The target is a cupin type-2 domain-containing protein: MTTLENSVIFDKGELITNDYFIGNAYLKMLVPEDTVYNCPIGNVTFEPGARNNWHIHDGGQILLVTGGTGYYQEEGQPAKLLKEGDVVTIPKDVKHWHGATKDSWFVHLAISTNVELGGTTWLEPVSDEHYDKL

The starting binder is a nanobody: QVQLVESGGGLVQAGGSLRLSCAASGFTSRIKVMAWFRRAPGKEREFVAAITVRGGVTFYTDSVKGRFTISRDHAKNTVSLQMNSLRPEDTAVYYCATRQRRNPDWYWGQGTRVTVSA

This is the structural model for those sequences.
Amino acid sequence: MTTLENSVIFDKGELITNDYFIGNAYLKMLVPEDTVYNCPIGNVTFEPGARNNWHIHDGGQILLVTGGTGYYQEEGQPAKLLKEGDVVTIPKDVKHWHGATKDSWFVHLAISTNVELGGTTWLEPVSDEHYDKL
Amino acid sequence: QVQLVESGGGLVQAGGSLRLSCAASGFTSRIKVMAWFRRAPGKEREFVAAITVRGGVTFYTDSVKGRFTISRDHAKNTVSLQMNSLRPEDTAVYYCATRQRRNPDWYWGQGTRVTVSA
Repeated sequence: MTTLENSVIFDKGELITNDYFIGNAYLKMLVPEDTVYNCPIGNVTFEPGARNNWHIHDGGQILLVTGGTGYYQEEGQPAKLLKEGDVVTIPKDVKHWHGATKDSWFVHLAISTNVELGGTTWLEPVSDEHYDKL
Repeated sequence: QVQLVESGGGLVQAGGSLRLSCAASGFTSRIKVMAWFRRAPGKEREFVAAITVRGGVTFYTDSVKGRFTISRDHAKNTVSLQMNSLRPEDTAVYYCATRQRRNPDWYWGQGTRVTVSA
């Protein structure tokens, strides 16, 4: 088993310091924004219990899970447990969140799609009360 | 640069209604989402409601669903928040906010005070 310090496949990158995450998560951009490919790709690593806020993607997003165990949840739906090899296609304008389970790190690629439509709109945090009931 | 001016705050009794309005001016063509946040005394600013510029899709925090309605007037670049069945816990400074292009950070107005008395 590889250590949590490095991502399973790709560089873990730098600690995310914005206010839109609970706990520690890391980002390494693999394909940068504003290229002819119009498809930014980041490697995202979550420590156990870490997760992002509820949010939407103006152009949708694709997650490719490369390690650990995590959750994906759309508003009004049960959370889905994610593991290595899982693929999530996130429709535009759907309120959702994703992050690690409380007992595991979680790493995925985040592929931004239809970037001409916009980016990410961050909403409220996923409360401990909500998260602990999963 | 975008300038946001809120209006419509005030004092209201529990069970009452208020309508907040926010006018956006300046470089508004890049706005993708308009929203309302609020800050209660002694608490951090929290999300209340949002509306997408394209498509008019709305989102609400759980505590206001069914009571608050966000709407947008394209012609006037205004966003409104109709607040019904107000409760004392809705007392806060309400901020208009916008998100632009691919920038994830909210741009904030100055806020308007809403006080809901028991």

The site centres on the target's strand from Thr120 to Glu124, the loop and helix just before it, and nearby charged residues including Glu33, Asp58 and Asp93. The nanobody meets it with its binding loops (CDRs) and part of its framework. Numbering runs sequentially along each chain, without an antibody scheme. All structures and binding effects here are computed, and nothing has been measured.

## Val57Lys and Trp106Phe

The binder's Val57 rests against target Asp93, while its Trp106 lies on target Thr121 and hydrogen-bonds to the backbone of target Trp122. What do Val57Lys and Trp106Phe do?

The modelled interface deteriorates sharply, leaving no reliable pose. Phenylalanine lacks tryptophan's hydrogen-bond donor, though either mutation could be responsible.

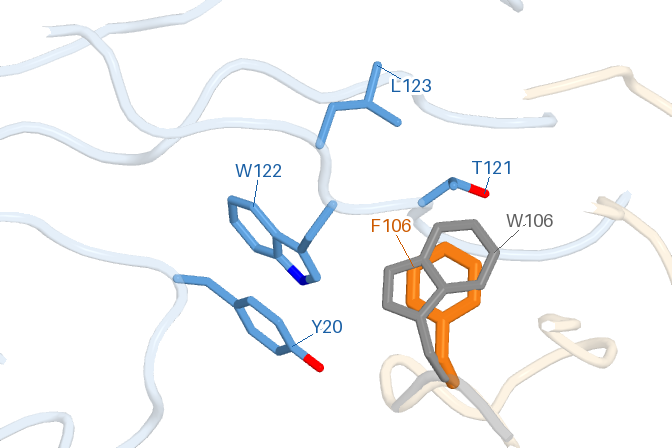
Trp106Phe, with the old side chain gray, the new one orange, and target Tyr20, Thr121, Trp122 and Leu123 blue. Throughout, dashed lines are the polar contacts of just the one model drawn; only those that persist from model to model count as bonds in the text.

## Phe59Tyr and Trp106Phe

In CDR2, Phe59 nestles among target Ile56, Asp93, Lys95 and Leu123. What if Phe59Tyr accompanies Trp106Phe instead?

This pair is predicted to diminish binding greatly, and the nanobody's placement becomes uncertain. Burying a hydroxyl may be costly, but Trp106Phe confounds the comparison.

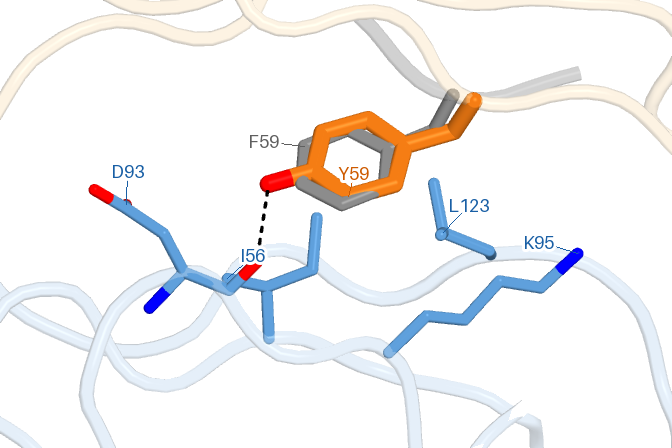
Phe59Tyr among target Ile56, Asp93, Lys95 and Leu123.

## Val33Ile and Pro104Leu

The binder's Val33 touches target Thr121, and its Pro104 backbone hydrogen-bonds to target Tyr20. How do Val33Ile and Pro104Leu fare?

The modelled interface deteriorates severely. Both add bulk, so crowding is plausible, but there is no dependable structure to check.

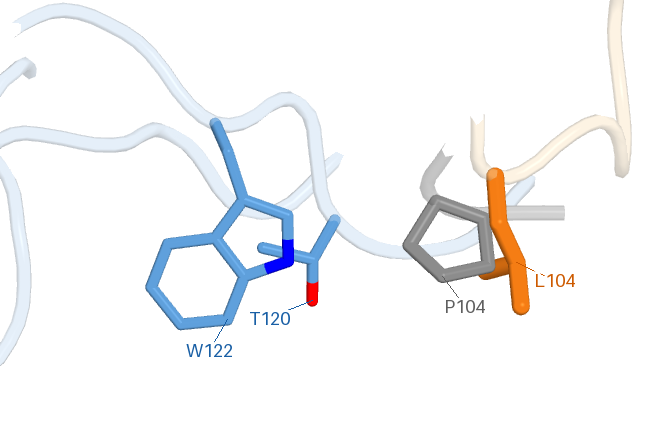
Pro104Leu beside target Thr120 and Trp122.

## Arg54Ser

Arg54, in CDR2, grazes target Leu117. Does Arg54Ser matter?

It is predicted to boost binding, and this candidate replaces the start as the incumbent, the best design so far. Ser54 only brushes target Asp93, so contacts offer little explanation. Perhaps a long, flexible charge with no partner is a burden here.

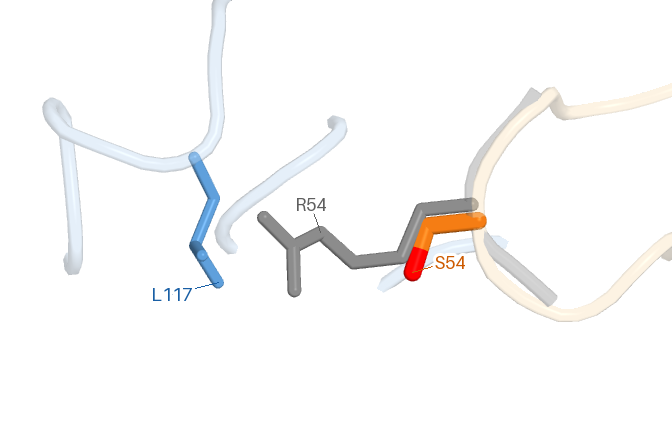
Arg54Ser near target Leu117.

## Val33Tyr, Phe59Gln and Arg99Tyr

In CDR3, Arg99 forms a salt bridge with target Asp58 and hydrogen bonds with target Thr120 and Thr121. What happens when Arg99Tyr joins Val33Tyr and Phe59Gln, at two packing positions?

Predicted binding drops steeply, with no trustworthy pose. Tyrosine cannot keep the salt bridge and glutamine offers less hydrophobic surface than phenylalanine, but the three effects are inseparable.

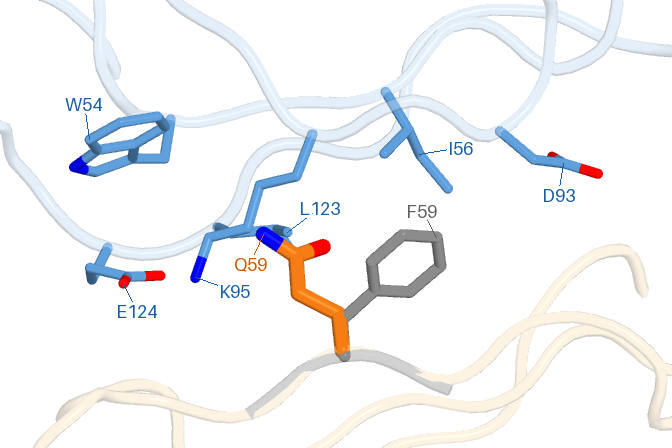
Phe59Gln, overlaid on the earlier pose, with target Ile56, Asp93, Lys95 and Leu123.

## Ser54Arg and Trp106Val

The binder's Ser54 sits lightly by target Asp93, and its Trp106 lies along the target strand. Where do Ser54Arg and Trp106Val lead?

The modelled interface deteriorates markedly, and no clear arrangement emerges. Arginine undoes the earlier gain, while valine probably sacrifices ring packing along with the hydrogen bond.

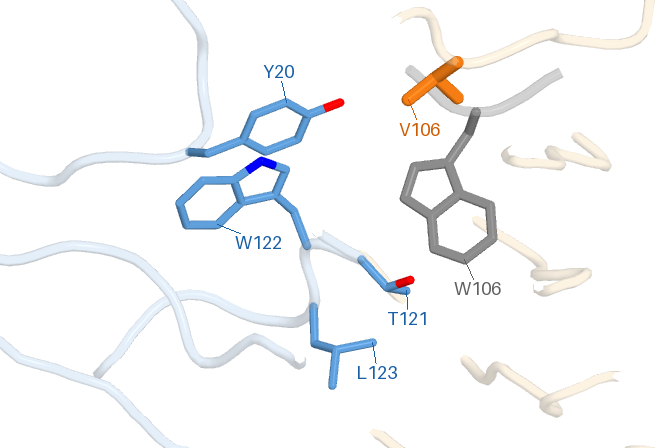
Trp106Val with target Tyr20, Thr121, Trp122 and Leu123.

## Arg101Gly, Asn103Ser and Pro104Asp

In the incumbent's CDR3, Arg101 shares a backbone hydrogen bond with target Gly119, Asn103 has no lasting contact, and Pro104 skims target Tyr20, Thr120 and Trp122. What comes of Arg101Gly, Asn103Ser and Pro104Asp?

The modelled interface improves, and all three are carried forward. Asp104 packs against target Thr120 and Trp122 and hydrogen-bonds to the former's backbone, while Gly101 and Ser103 make only glancing contacts. Packing against target Gly119 passes from the binder's Arg102 to its Arg99. The loop may settle more comfortably, though no single mutation can take the credit.

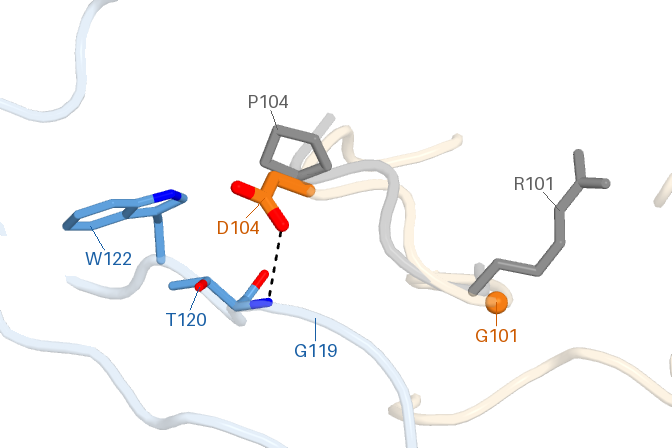
Pro104Asp and Arg101Gly with target Gly119, Thr120 and Trp122.

## Lys32Tyr and Asp104Glu

The binder's Lys32 and Asp104 hydrogen-bond to the target backbone at Leu117 and Thr120, respectively. What is the effect of Lys32Tyr with Asp104Glu?

They are predicted to diminish binding substantially. Tyr32 packs against target Asp58, Leu117 and Gly118 and bonds to the backbone of target Glu116, while Glu104 hydrogen-bonds to target Trp122. These contacts do not explain the drop, although both original hydrogen bonds disappear, as does Arg99's contact with target Gly119.

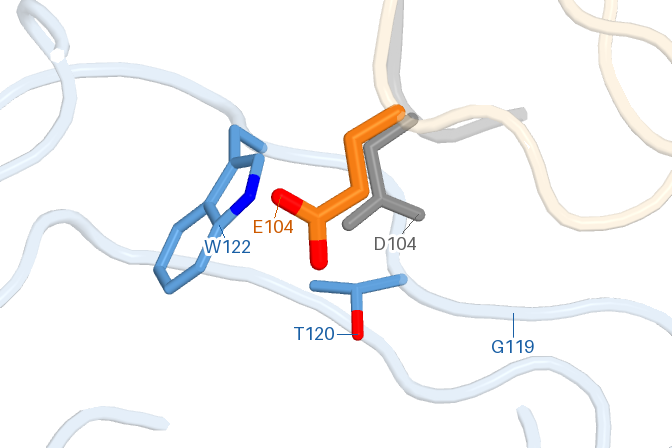
Asp104Glu beside target Gly119, Thr120 and Trp122.

## Ala50Val, Asp104Tyr and Trp106Gln

The binder's Ala50 just reaches target Leu123, while its Asp104 and Trp106 hold the same strand. How about Ala50Val, Asp104Tyr and Trp106Gln?

The modelled interface deteriorates drastically, without a credible pose. Added bulk or the missing tryptophan ring could be the cause.

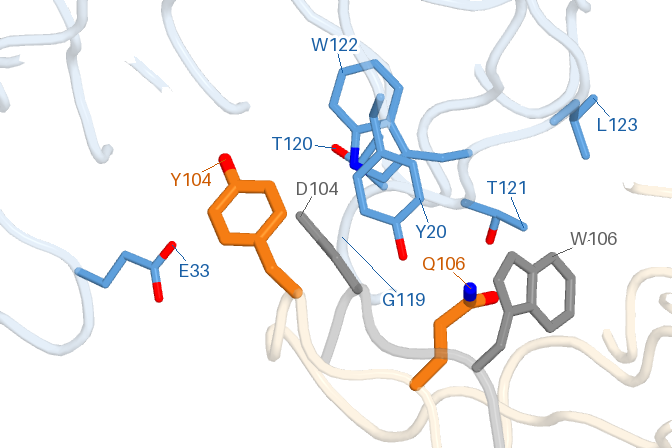
Asp104Tyr and Trp106Gln with target Tyr20 and Gly119 through Leu123.

## Phe59Trp and Asp105Tyr

The binder's Phe59 contacts target Leu123, among others, and its Asp105 grazes target Tyr20. What do Phe59Trp and Asp105Tyr bring?

Expected binding diminishes greatly. Trp59 keeps the other neighbours but loses target Leu123, and Tyr105 finds no steady partner. The binder's Val57 also leaves target Asp93, although its Arg102 gains a hydrogen bond to target Val115. The larger ring may displace CDR2.

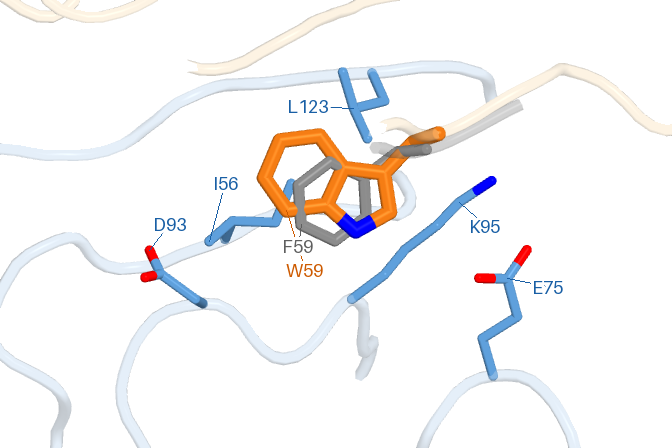
Phe59Trp among target Ile56, Asp93, Lys95 and Leu123.

## Val57Asp and Asp104Glu

The binder's Val57 leans on target Asp93, and its Asp104 on target Thr120 and Trp122. How does Val57Asp combine with Asp104Glu?

The modelled interface deteriorates sharply, and the pose is unresolved. Repulsion between Asp57 and target Asp93 is plausible, but glutamate may contribute too.

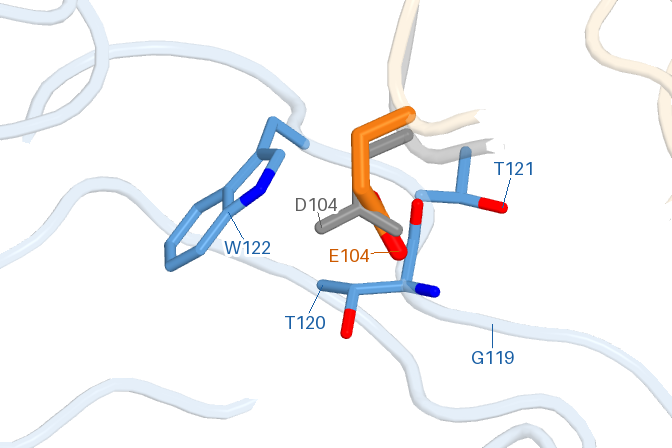
Asp104Glu, placed on the earlier pose, with target Gly119 through Trp122.

## Val57Ser, Arg99Leu and Arg102Leu

The binder's Arg99 and Arg102 form salt bridges with target Asp58 and Glu33, respectively. What follows from Arg99Leu and Arg102Leu, plus Val57Ser beside target Asp93?

A large loss of binding is predicted. Ser57 hydrogen-bonds to target Asp93, and the binder's Lys32 switches to target Asp58, but the leucines retain only some packing. Losing both arginines' charge pairing probably outweighs those gains.

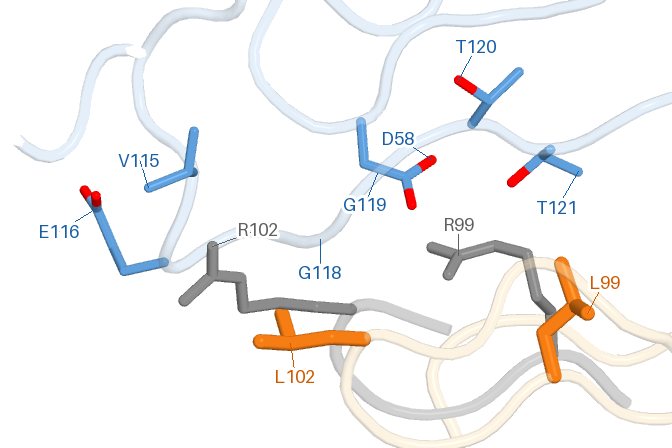
Arg102Leu and Arg99Leu with target Asp58, Val115, Gly118 and Thr121.

## Phe59Asn and Ser103Gly

The binder's Phe59 covers target Ile56 and Leu123, whereas its Ser103 brushes target Thr120. How do Phe59Asn and Ser103Gly perform?

The modelled interface deteriorates severely, with no convincing placement. The lost aromatic packing is the likelier cause, though this pair cannot prove it.

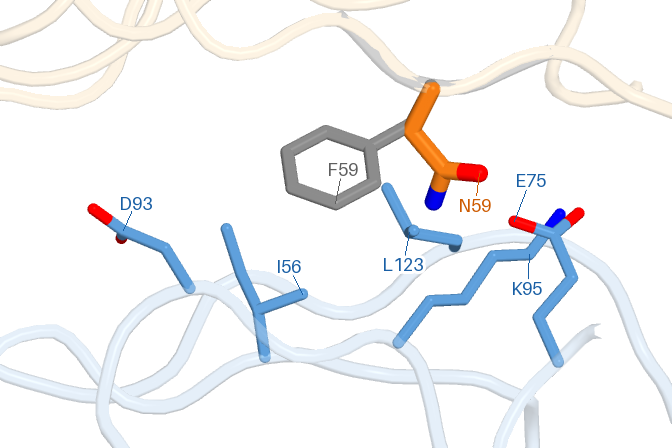
Phe59Asn, overlaid on the earlier pose, with target Ile56, Asp93, Lys95 and Leu123.

## Arg30Ser

Arg30, in CDR1, has no persistent target contact. What does Arg30Ser do?

Predicted binding is essentially unchanged, and the incumbent stays. Serine finds no partner either, as expected outside the interface.

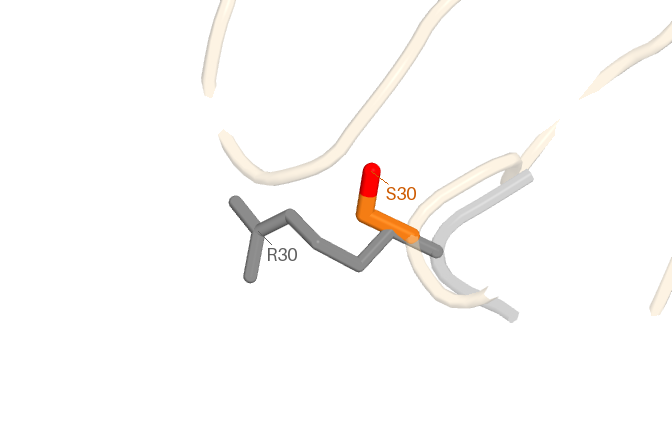
Arg30Ser, with no target residue near enough to draw.

## Val57Asp and Asp104Lys

The binder's Val57 still touches target Asp93, and its Asp104 target Thr120 and Trp122. What if Val57Asp comes with Asp104Lys?

Binding is predicted to diminish steeply, and no reliable pose appears. Val57Asp has now fared poorly with either charge at position 104, consistent with repulsion from target Asp93, though both partner mutations also lengthen a side chain.

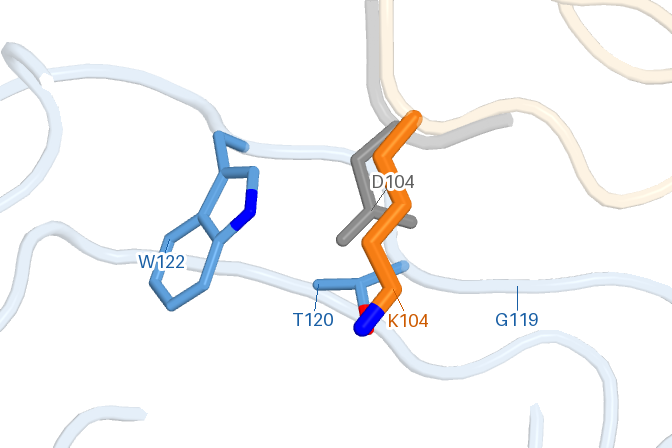
Asp104Lys, placed on the earlier pose, with target Gly119, Thr120 and Trp122.

## Asp104Gly

The binder's Asp104 hydrogen-bonds to the backbone of target Thr120. What happens with Asp104Gly alone?

The modelled interface holds about level, so the incumbent remains. Glycine merely skims target Tyr20, Thr120 and Trp122, suggesting that aspartate's contacts bring little net benefit, perhaps because stripping water from a charge is costly.

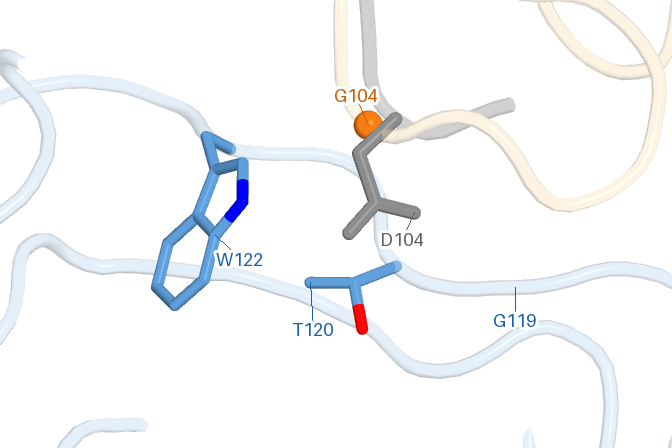
Asp104Gly beside target Gly119, Thr120 and Trp122.

## Phe59Leu

The binder's Phe59 sits among target Ile56, Asp93, Lys95 and Leu123. How does Phe59Leu compare?

The modelled interface deteriorates dramatically, leaving the pose uncertain. This mutation stands alone, so hydrophobicity is evidently not enough: the patch probably needs the flat ring's shape.

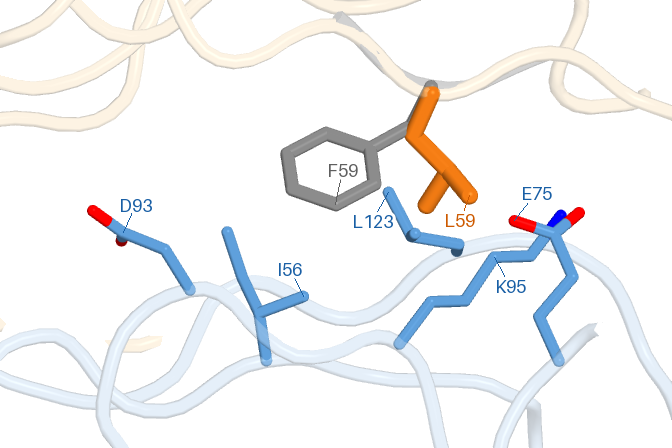
Phe59Leu, overlaid on the earlier pose, with target Ile56, Asp93, Lys95 and Leu123.

## Arg30Ser and Asp104Pro

The binder's Arg30 lacks a steady partner, while its Asp104 engages target Thr120 and Trp122. What results from Arg30Ser with Asp104Pro?

The pair is predicted to boost binding, and both are kept. Proline touches the target only lightly, but the binder's Gly101 and Arg102 gain hydrogen bonds to the target backbone at Gly119 and Gly118, while its Arg99 leaves target Gly119. Since Arg30Ser alone is neutral, proline is the likelier contributor, perhaps by stiffening CDR3.

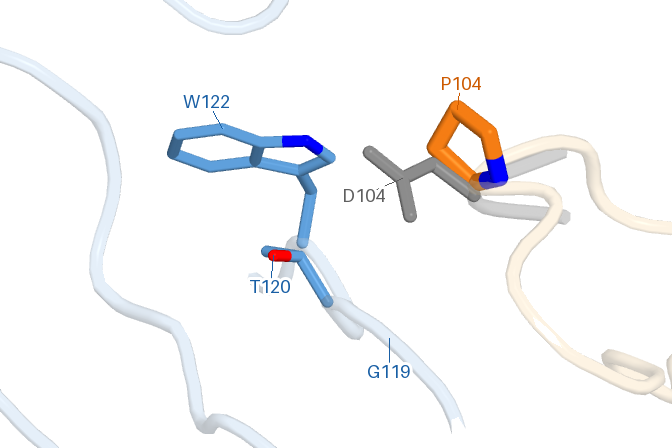
Asp104Pro beside target Gly119, Thr120 and Trp122.

## What this target wants

That candidate is the best of the series: QVQLVESGGGLVQAGGSLRLSCAASGFTSSIKVMAWFRRAPGKEREFVAAITVSGGVTFYTDSVKGRFTISRDHAKNTVSLQMNSLRPEDTAVYYCATRQGRSPDWYWGQGTRVTVSA

Its modelled interface is confidently placed and far better than the starting one. It carries Arg30Ser, Arg54Ser, Arg101Gly and Asn103Ser, with position 104 back at proline.

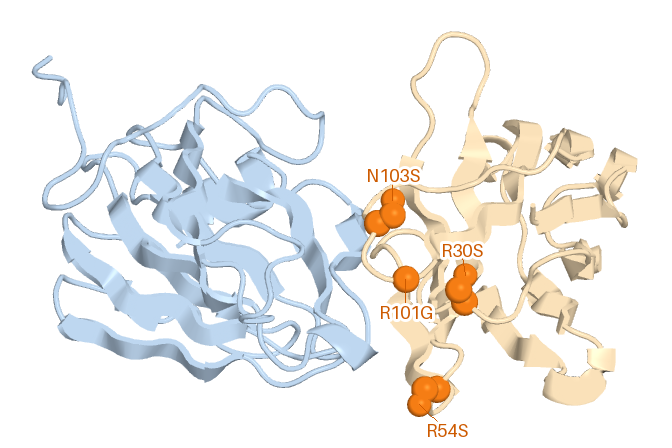
The final complex, with the target pale blue, the binder pale orange, and side chains that differ from the start as orange spheres.

The predictions favor phenylalanine at binder position 59 most clearly. With less certainty, because those mutations come in groups, they favor Trp106 on the target strand, Arg99 and Arg102 opposite target Asp58 and Glu33, compact valines at 33 and 57, and Lys32. The framework adds untested contacts, including Phe47 against target Leu123 and Lys65 paired with target Glu75.

Around these anchors, the models prefer small binder residues: serine at 54, and Gly101 and Ser103 alongside Pro104. They argue against replacing the aromatic anchors or salt-bridging arginines and, more tentatively, against an acid facing target Asp93 or a long side chain at binder position 104.